# Side-chain replacements in a nanobody against a PrcB C-terminal domain-containing protein

The target was a PrcB C-terminal domain-containing protein from Bacteroidales.

Target sequence: MCACDSESEDFIYKEYELPAKAGALELDIETDKAVLINDEAEFQRVFSNFPNAKAVDFKNYTLLLVKGVSTSGIRSIEKTILKTDNKYMFTIQVNKNIAAVMEPWCLAYIIPKTSEENIILSVTYELL

Starting nanobody, numbered sequentially: QVQLQESGGGLVQAGGSLRLSCAASAAKSPDLIRGWYRQAPGKERAAAAAANAGTKEYAADSVKGRFTISRDNAKNTVYLQMNSLKPEDTAVYYCAAAGLTYSSKQYWGQGTQVTVSS

Here is the predicted structure of the unmutated complex.
Amino acid sequence: MCACDSESEDFIYKEYELPAKAGALELDIETDKAVLINDEAEFQRVFSNFPNAKAVDFKNYTLLLVKGVSTSGIRSIEKTILKTDNKYMFTIQVNKNIAAVMEPWCLAYIIPKTSEENIILSVTYELL
Amino acid sequence: QVQLQESGGGLVQAGGSLRLSCAASAAKSPDLIRGWYRQAPGKERAAAAAANAGTKEYAADSVKGRFTISRDNAKNTVYLQMNSLKPEDTAVYYCAAAGLTYSSKQYWGQGTQVTVSS
């Protein structure tokens, strides 16, 4: 009987509490891409407008950010982060409505120390 | 800072085609997130088609297969190609844009009328 080995692995991660809501969170980072912060200098640069941003232990952890702008209203965001084969699969689905607004969003996680090549990001937008 | 100019609207018979243009003329911002929105008589303005950064394109179900958004980065212009037009597509069509970085500021054009007669 063949056993399937493609299941996700356990790992330590937690949601990072951002210092502002997405509409007021002015970060100079690209949208719909995984942005990894791995040291204090980069953290201070990205969060320069937010002196109250919570500290991260960059010796052991990476701060993973994904920022985007929905081209219509957001009903919900479905998200999953899984680890397999030393890669982090981060899947984000932005469920939209037809309201004529451009609505920013941002998700942030503290994950074990890693680099960009170990992140597989999928961002999709679904419009009703 | 960013000014959007729509063009290409007008009167067209059902089954026809139009191409709307939205030029961004005030500032160099090569990867604005831009979209097309429409407001039919008596209805709220609603999303029709959009392109995010990295040129990913989306179309609302109501116009699926008939409307296509594209861009010409050299002219800082996005287009809405509208095919197989129906009377229910009659609306004022708006282009809007958002910046990629610091600001959540949104910019809206003044709109262009599209009228589809039977």

All structures and binding effects here were computed rather than measured, and could be mistaken.

## Trial 1: Asn52 to Ala

The replacement was Asn52 to Ala, and the binder's predicted hold on the target was looser. In CDR2, Asn52 had packed against the target's Tyr125. The variant could not be placed reliably on the target, so the amide's importance was only an inference. The starting design remained the template.

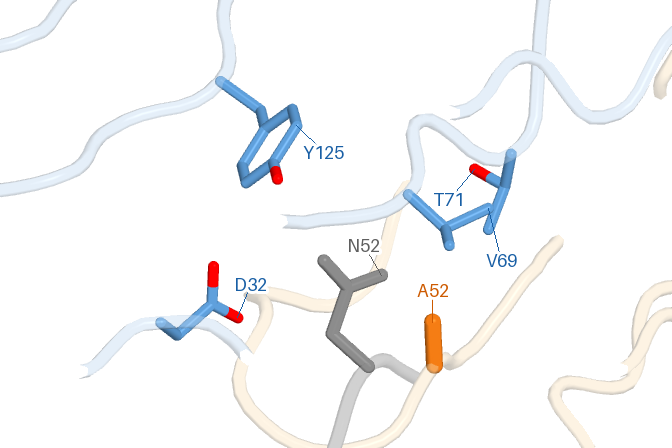
Asn52 to Ala near target Val69 and Tyr125, with the old side chain gray, the new one orange and the target blue. The close-ups each come from a single predicted structure, whose polar contacts are dashed; the text goes by what most predictions agree on, which may be fewer bonds.

## Trial 2: Ala97 to Val, Thr101 to Gly, Ser103 to Asp

Our calculations indicated that Ala97 to Val, Thr101 to Gly and Ser103 to Asp together disfavored complex formation. In CDR3, Ala97 had grazed target Met102, the Thr101 backbone had hydrogen-bonded to target Lys67, and Ser103 had lacked a regular partner. No dependable complex emerged to separate the effects, and the template stood.

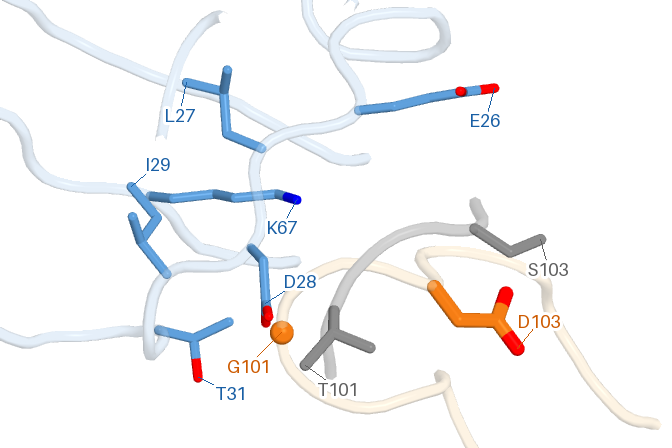
Thr101 to Gly and Ser103 to Asp near target Glu26, Asp28 and Lys67.

## Trial 3: Ile33 to Phe, Asn52 to Asp, Ala98 to Ser

For the variant with Ile33 to Phe, Asn52 to Asp and Ala98 to Ser, predicted affinity fell. The original residues had rested on target Val69, Tyr125 and Met102, respectively. Added bulk, charge or polarity could each have disturbed these largely nonpolar contacts, but the variant's placement was uncertain. It was dropped.

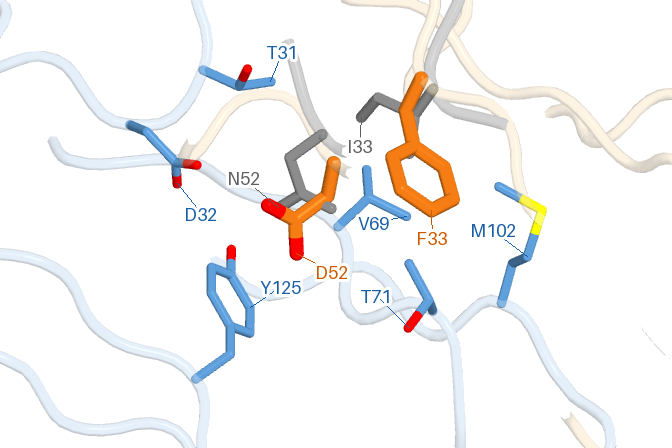
Asn52 to Asp and Ile33 to Phe near target Asp32, Val69 and Tyr125.

## Trial 4: Asn52 to Tyr

With Asn52 to Tyr, modelled binding appeared diminished. No credible binding mode showed what became of the contact with target Tyr125. Since a ring had fared poorly, as had a methyl group, the site probably suited asparagine's particular size and polarity. Asn52 stayed.

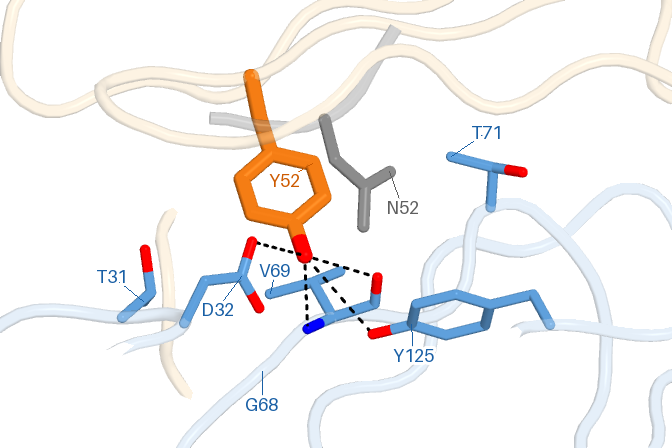
Asn52 to Tyr near target Asp32, Val69 and Tyr125.

## Trial 5: Asn52 to Lys, Thr101 to Leu, Tyr102 to His

Here the replacements were Asn52 to Lys, Thr101 to Leu and Tyr102 to His, and the predicted hold loosened. The old residues had met target Tyr125, Lys67 and Asp28, respectively. Losing Asn52 might have sufficed, but without a trustworthy complex the cause stayed open. The template was retained.

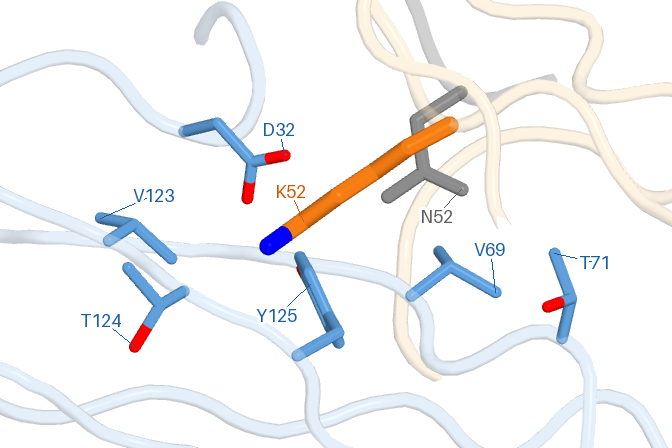
Asn52 to Lys near target Asp32, Val69 and Tyr125.

## Trial 6: Ala96 to Gly

The calculations indicated that Ala96 to Gly favored complex formation. This residue, at the base of CDR3, only brushed target Met102 before and after, so the contacts did not explain the gain. Glycine may have let the loop settle more comfortably. This variant became the template.

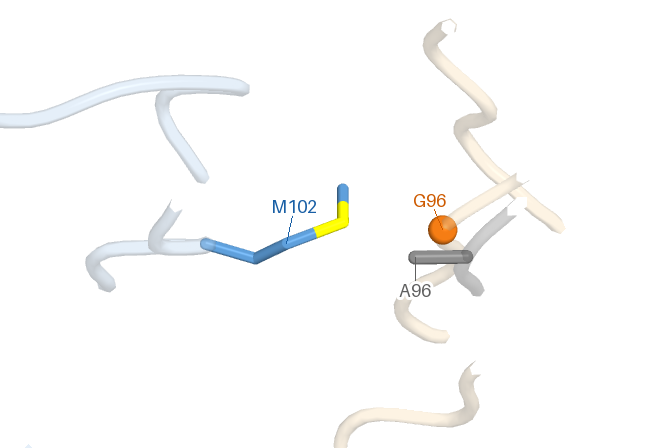
Ala96 to Gly beside target Met102.

## Trial 7: Ile33 to Phe, Leu100 to Thr, Thr101 to Ser

With Ile33 to Phe, Leu100 to Thr and Thr101 to Ser, predicted affinity fell steeply. In the template, Ile33 had packed on target Val69, the Leu100 backbone had hydrogen-bonded to target Thr31, and Thr101 had skimmed target Ile29. The variant found no convincing position, leaving the loss unassigned, and was discarded.

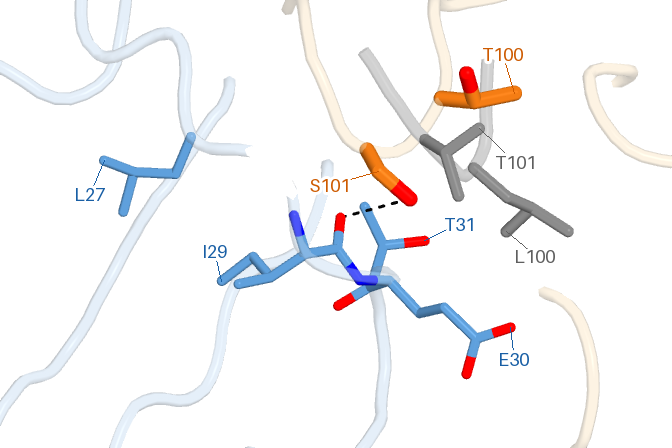
Thr101 to Ser and Leu100 to Thr near target Ile29 and Thr31.

## Trial 8: Ala50 to Thr, Tyr58 to His, Ser104 to Leu

In the presence of Ala50 to Thr, Tyr58 to His and Ser104 to Leu, modelled binding appeared enhanced. In CDR2, Thr50 kept alanine's packing on target Thr71 and added a hydrogen bond to it. Tyr58 had been just touching target Leu127, whereas the smaller His58 lay against target Lys96, Tyr125, Glu126 and Leu127, hydrogen-bonding to Lys96 and the Tyr125 backbone. In CDR3, Leu104 traded serine's glancing contacts with target Gly23 and Glu26 for packing on target Lys67 and Pro104.

The binder's Arg34 also settled onto target Val69, Thr71 and Met102, while its Tyr37 and Asn52 stopped packing on Thr71 and Tyr125, respectively. Any of the replacements could have contributed, and all three entered the template.

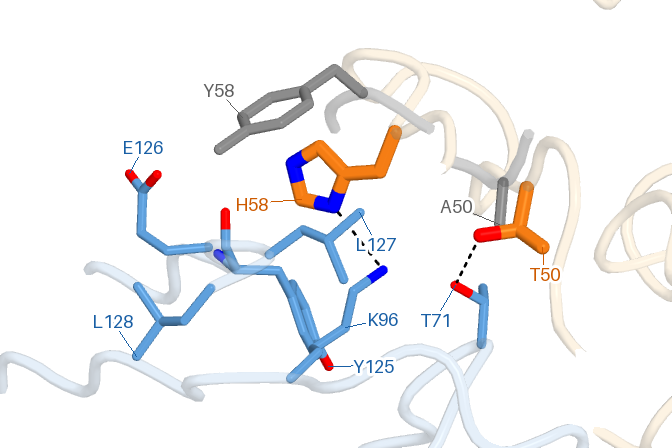
Tyr58 to His and Ala50 to Thr near target Thr71, Lys96, Tyr125 and Leu127.

## Trial 9: Gln106 to Leu

The replacement was Gln106 to Leu, and the predicted hold was much looser. In CDR3, Gln106 had packed on target Met102 and hydrogen-bonded to its backbone. Leucine packed on target Val101 and Met102, but its side chain could not make that bond. The binder shifted, its Arg34 leaving Val69 and its His58 leaving Lys96. New contacts, Thr50 with target Lys96 and Asn52 with target Tyr125, apparently did not compensate. I inferred that the amide helped hold the binder in register. Gln106 stayed.

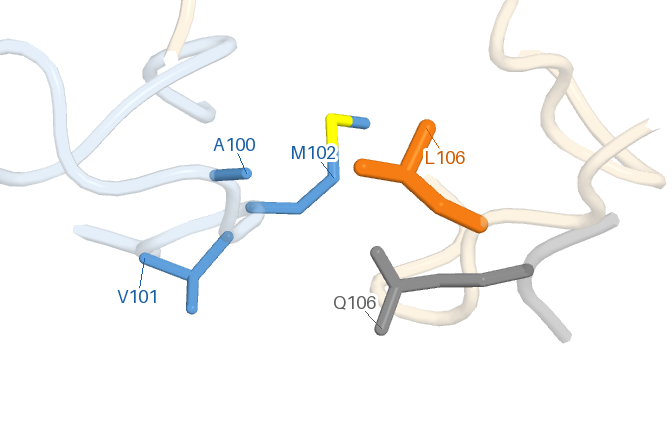
Gln106 to Leu near target Ala100, Val101 and Met102.

## Trial 10: Thr50 to Phe

Our calculations indicated that Thr50 to Phe disfavored complex formation. Threonine had both packed on and hydrogen-bonded to target Thr71, whereas phenylalanine made no lasting contact. The binder's Arg34 also lost target Val69, Thr71 and Met102, although its Ile33, Tyr37 and Thr55 gained packing on Val69, Thr71 and Tyr125, respectively. The site probably needed something small, and Thr50 was kept.

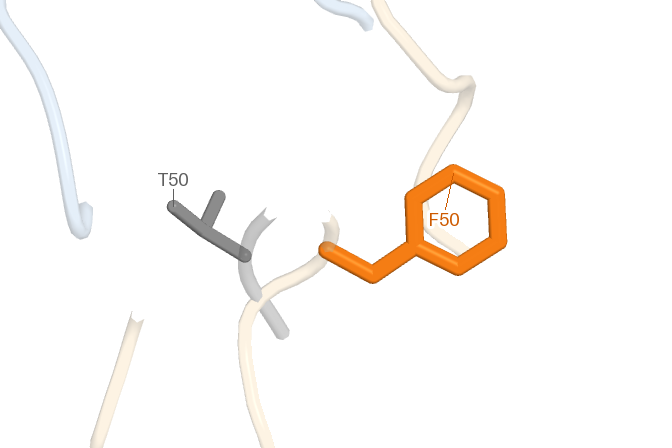
Thr50 to Phe, with no target residue near enough to be drawn.

## Trial 11: Asn52 to Ala, Ala98 to Leu, Ser103 to Gly

For the variant with Asn52 to Ala, Ala98 to Leu and Ser103 to Gly, computed affinity fell sharply. In this template Asn52 had hydrogen-bonded to the backbone of target Val69, while Ala52 had no steady partner. Leu98 added target Val69 to alanine's contact with Met102, and position 103 stayed unengaged. The binder moved, Ile33 reaching target Val69 as Arg34 lost its packing. Given trial 1, the missing amide was the likeliest cause. The template was unchanged.

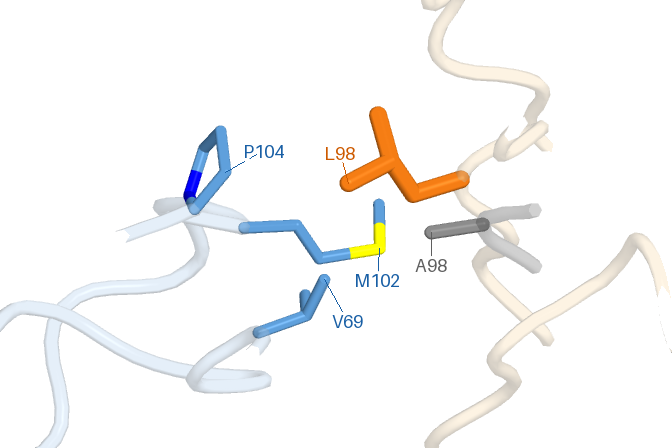
Ala98 to Leu near target Val69, Met102 and Pro104.

## Trial 12: Asn52 to Ser, Gly96 to Leu, Thr101 to Leu

With Asn52 to Ser, Gly96 to Leu and Thr101 to Leu, modelled binding appeared greatly diminished. Serine may have been too short to inherit Asn52's bond to target Val69, and leucine too bulky where Gly96 had grazed target Met102. Thr101 had no consistent contact to lose. No reliable complex was available to check these ideas, and the variant was set aside.

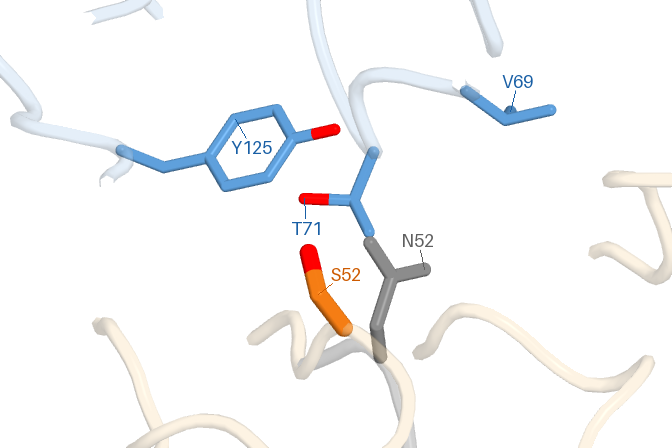
Asn52 to Ser near target Val69, Thr71 and Tyr125.

## Trial 13: Thr55 to Lys, Ala98 to Leu, Ser103 to Gly

The replacements were Thr55 to Lys, Ala98 to Leu and Ser103 to Gly, and the predicted hold tightened. Where Ala98 had packed only on target Met102, Leu98 spanned the hydrophobic patch of Val69, Met102 and Pro104. Positions 55 and 103 had been unengaged; now Lys55 brushed target Asp32 and the Gly103 backbone hydrogen-bonded to target Glu26. The binder's Leu100 gained target Val69, while His58 lost target Lys96.

Trial 11 had shared both CDR3 replacements, so the opposite outcome pointed to keeping Asn52, adding Lys55, or both. This variant became the template.

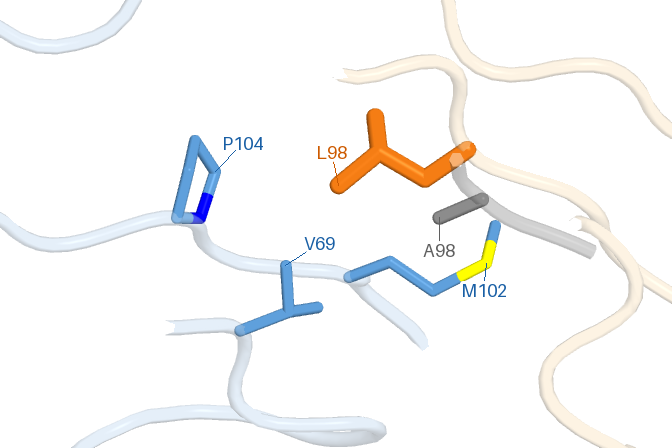
Ala98 to Leu beside target Val69, Met102 and Pro104.

## Trial 14: His58 to Tyr, Gly96 to Trp, Tyr102 to Ala

The calculations indicated that His58 to Tyr, Gly96 to Trp and Tyr102 to Ala together strongly disfavored complex formation. His58 had packed on target Tyr125 and Leu127, while Gly96 and Tyr102 had only skimmed target Met102 and Glu26, respectively. Crowding by tryptophan was plausible, but the complex was too uncertain to tell. None was carried forward.

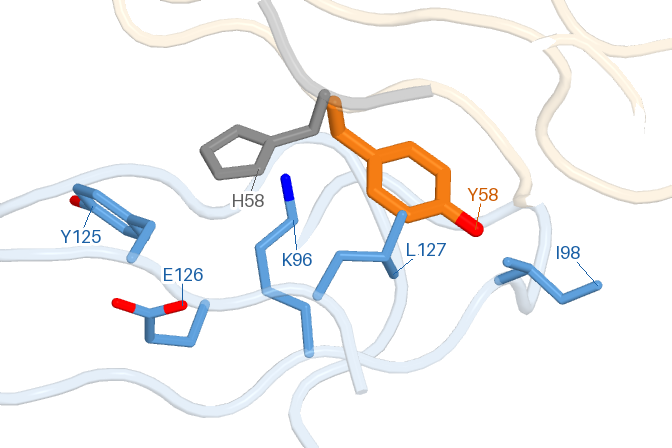
His58 to Tyr near target Lys96, Tyr125 and Leu127.

## Trial 15: Gln106 to Leu

For Gln106 to Leu on the newer template, predicted affinity fell steeply. Glutamine had still been packing on target Met102 and bonding to its backbone, and this time the variant had no dependable placement. The repeat strengthened the case for the amide, which was retained.

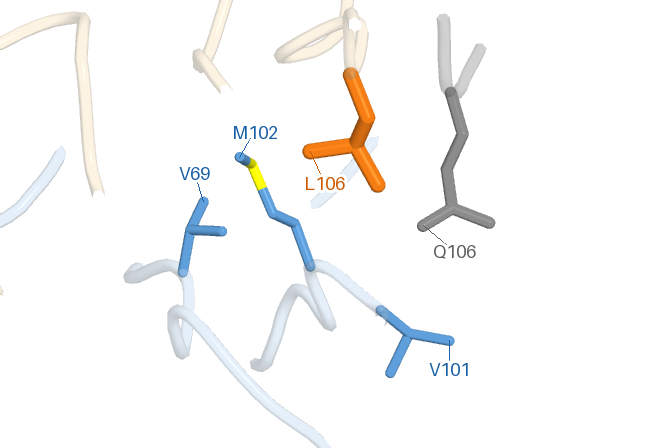
Gln106 to Leu near target Val69, Val101 and Met102.

## Trial 16: Leu98 to Ile, Leu100 to Tyr, Gln106 to Trp

In the presence of Leu98 to Ile, Leu100 to Tyr and Gln106 to Trp, modelled binding appeared much diminished. Leu98 had covered target Val69, Met102 and Pro104, and Leu100 had lain on target Lys67 and Val69. Reshaping them may have spoiled the fit, though losing Gln106's bond to target Met102 could have been enough. No credible complex resolved this, and the template stood.

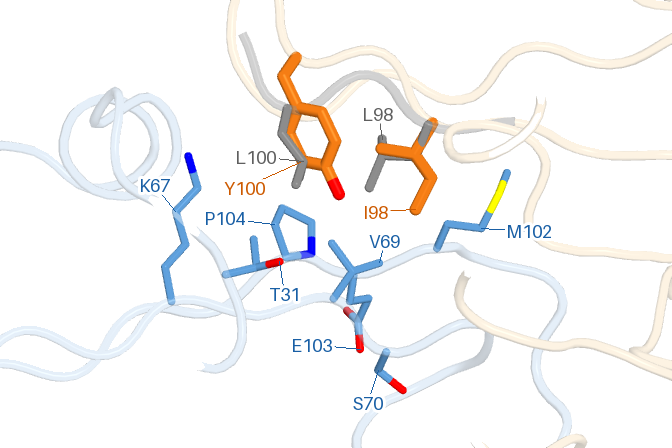
Leu98 to Ile and Leu100 to Tyr near target Lys67, Val69, Met102 and Pro104.

## The final design

The best design came from trial 13, with a confidently modelled interface and far better predicted binding than the start. It carried Thr50, Lys55, His58, Gly96, Leu98, Gly103 and Leu104.

Final sequence: QVQLQESGGGLVQAGGSLRLSCAASAAKSPDLIRGWYRQAPGKERAAAATANAGKKEHAADSVKGRFTISRDNAKNTVYLQMNSLKPEDTAVYYCGALGLTYGLKQYWGQGTQVTVSS

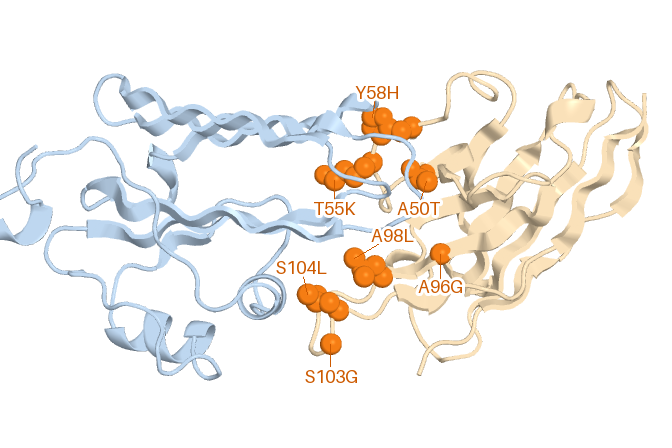
The final complex, with the target pale blue, the binder pale orange and the replaced side chains as orange spheres.

## What this target wanted from a binder

The predictions favored nonpolar cover of the target's Val69, Met102 and Pro104, provided by the binder's Leu98, Leu100 and Leu104 together with Arg34. The framework residues Tyr37, Arg45, Ala46, Ala47 and Trp108 collectively met target Thr71, Ile98, Ala100 and Met102, but were never varied.

The clearest preferences were for binder amides able to reach target backbone: Asn52 at Val69 and Gln106 at Met102. Single replacements also supported a small side chain at binder position 50, with threonine bonding to target Thr71, and glycine at 96. His58 against target Tyr125 and Leu127, Lys55 near Asp32, Gly103 at Glu26, and Leu98 and Leu104 were favored only in combinations.

The predictions argued against replacing either amide, even with a hydrophobic residue that still packed, against a bulky ring at binder position 50 and, less certainly, against large side chains at 96.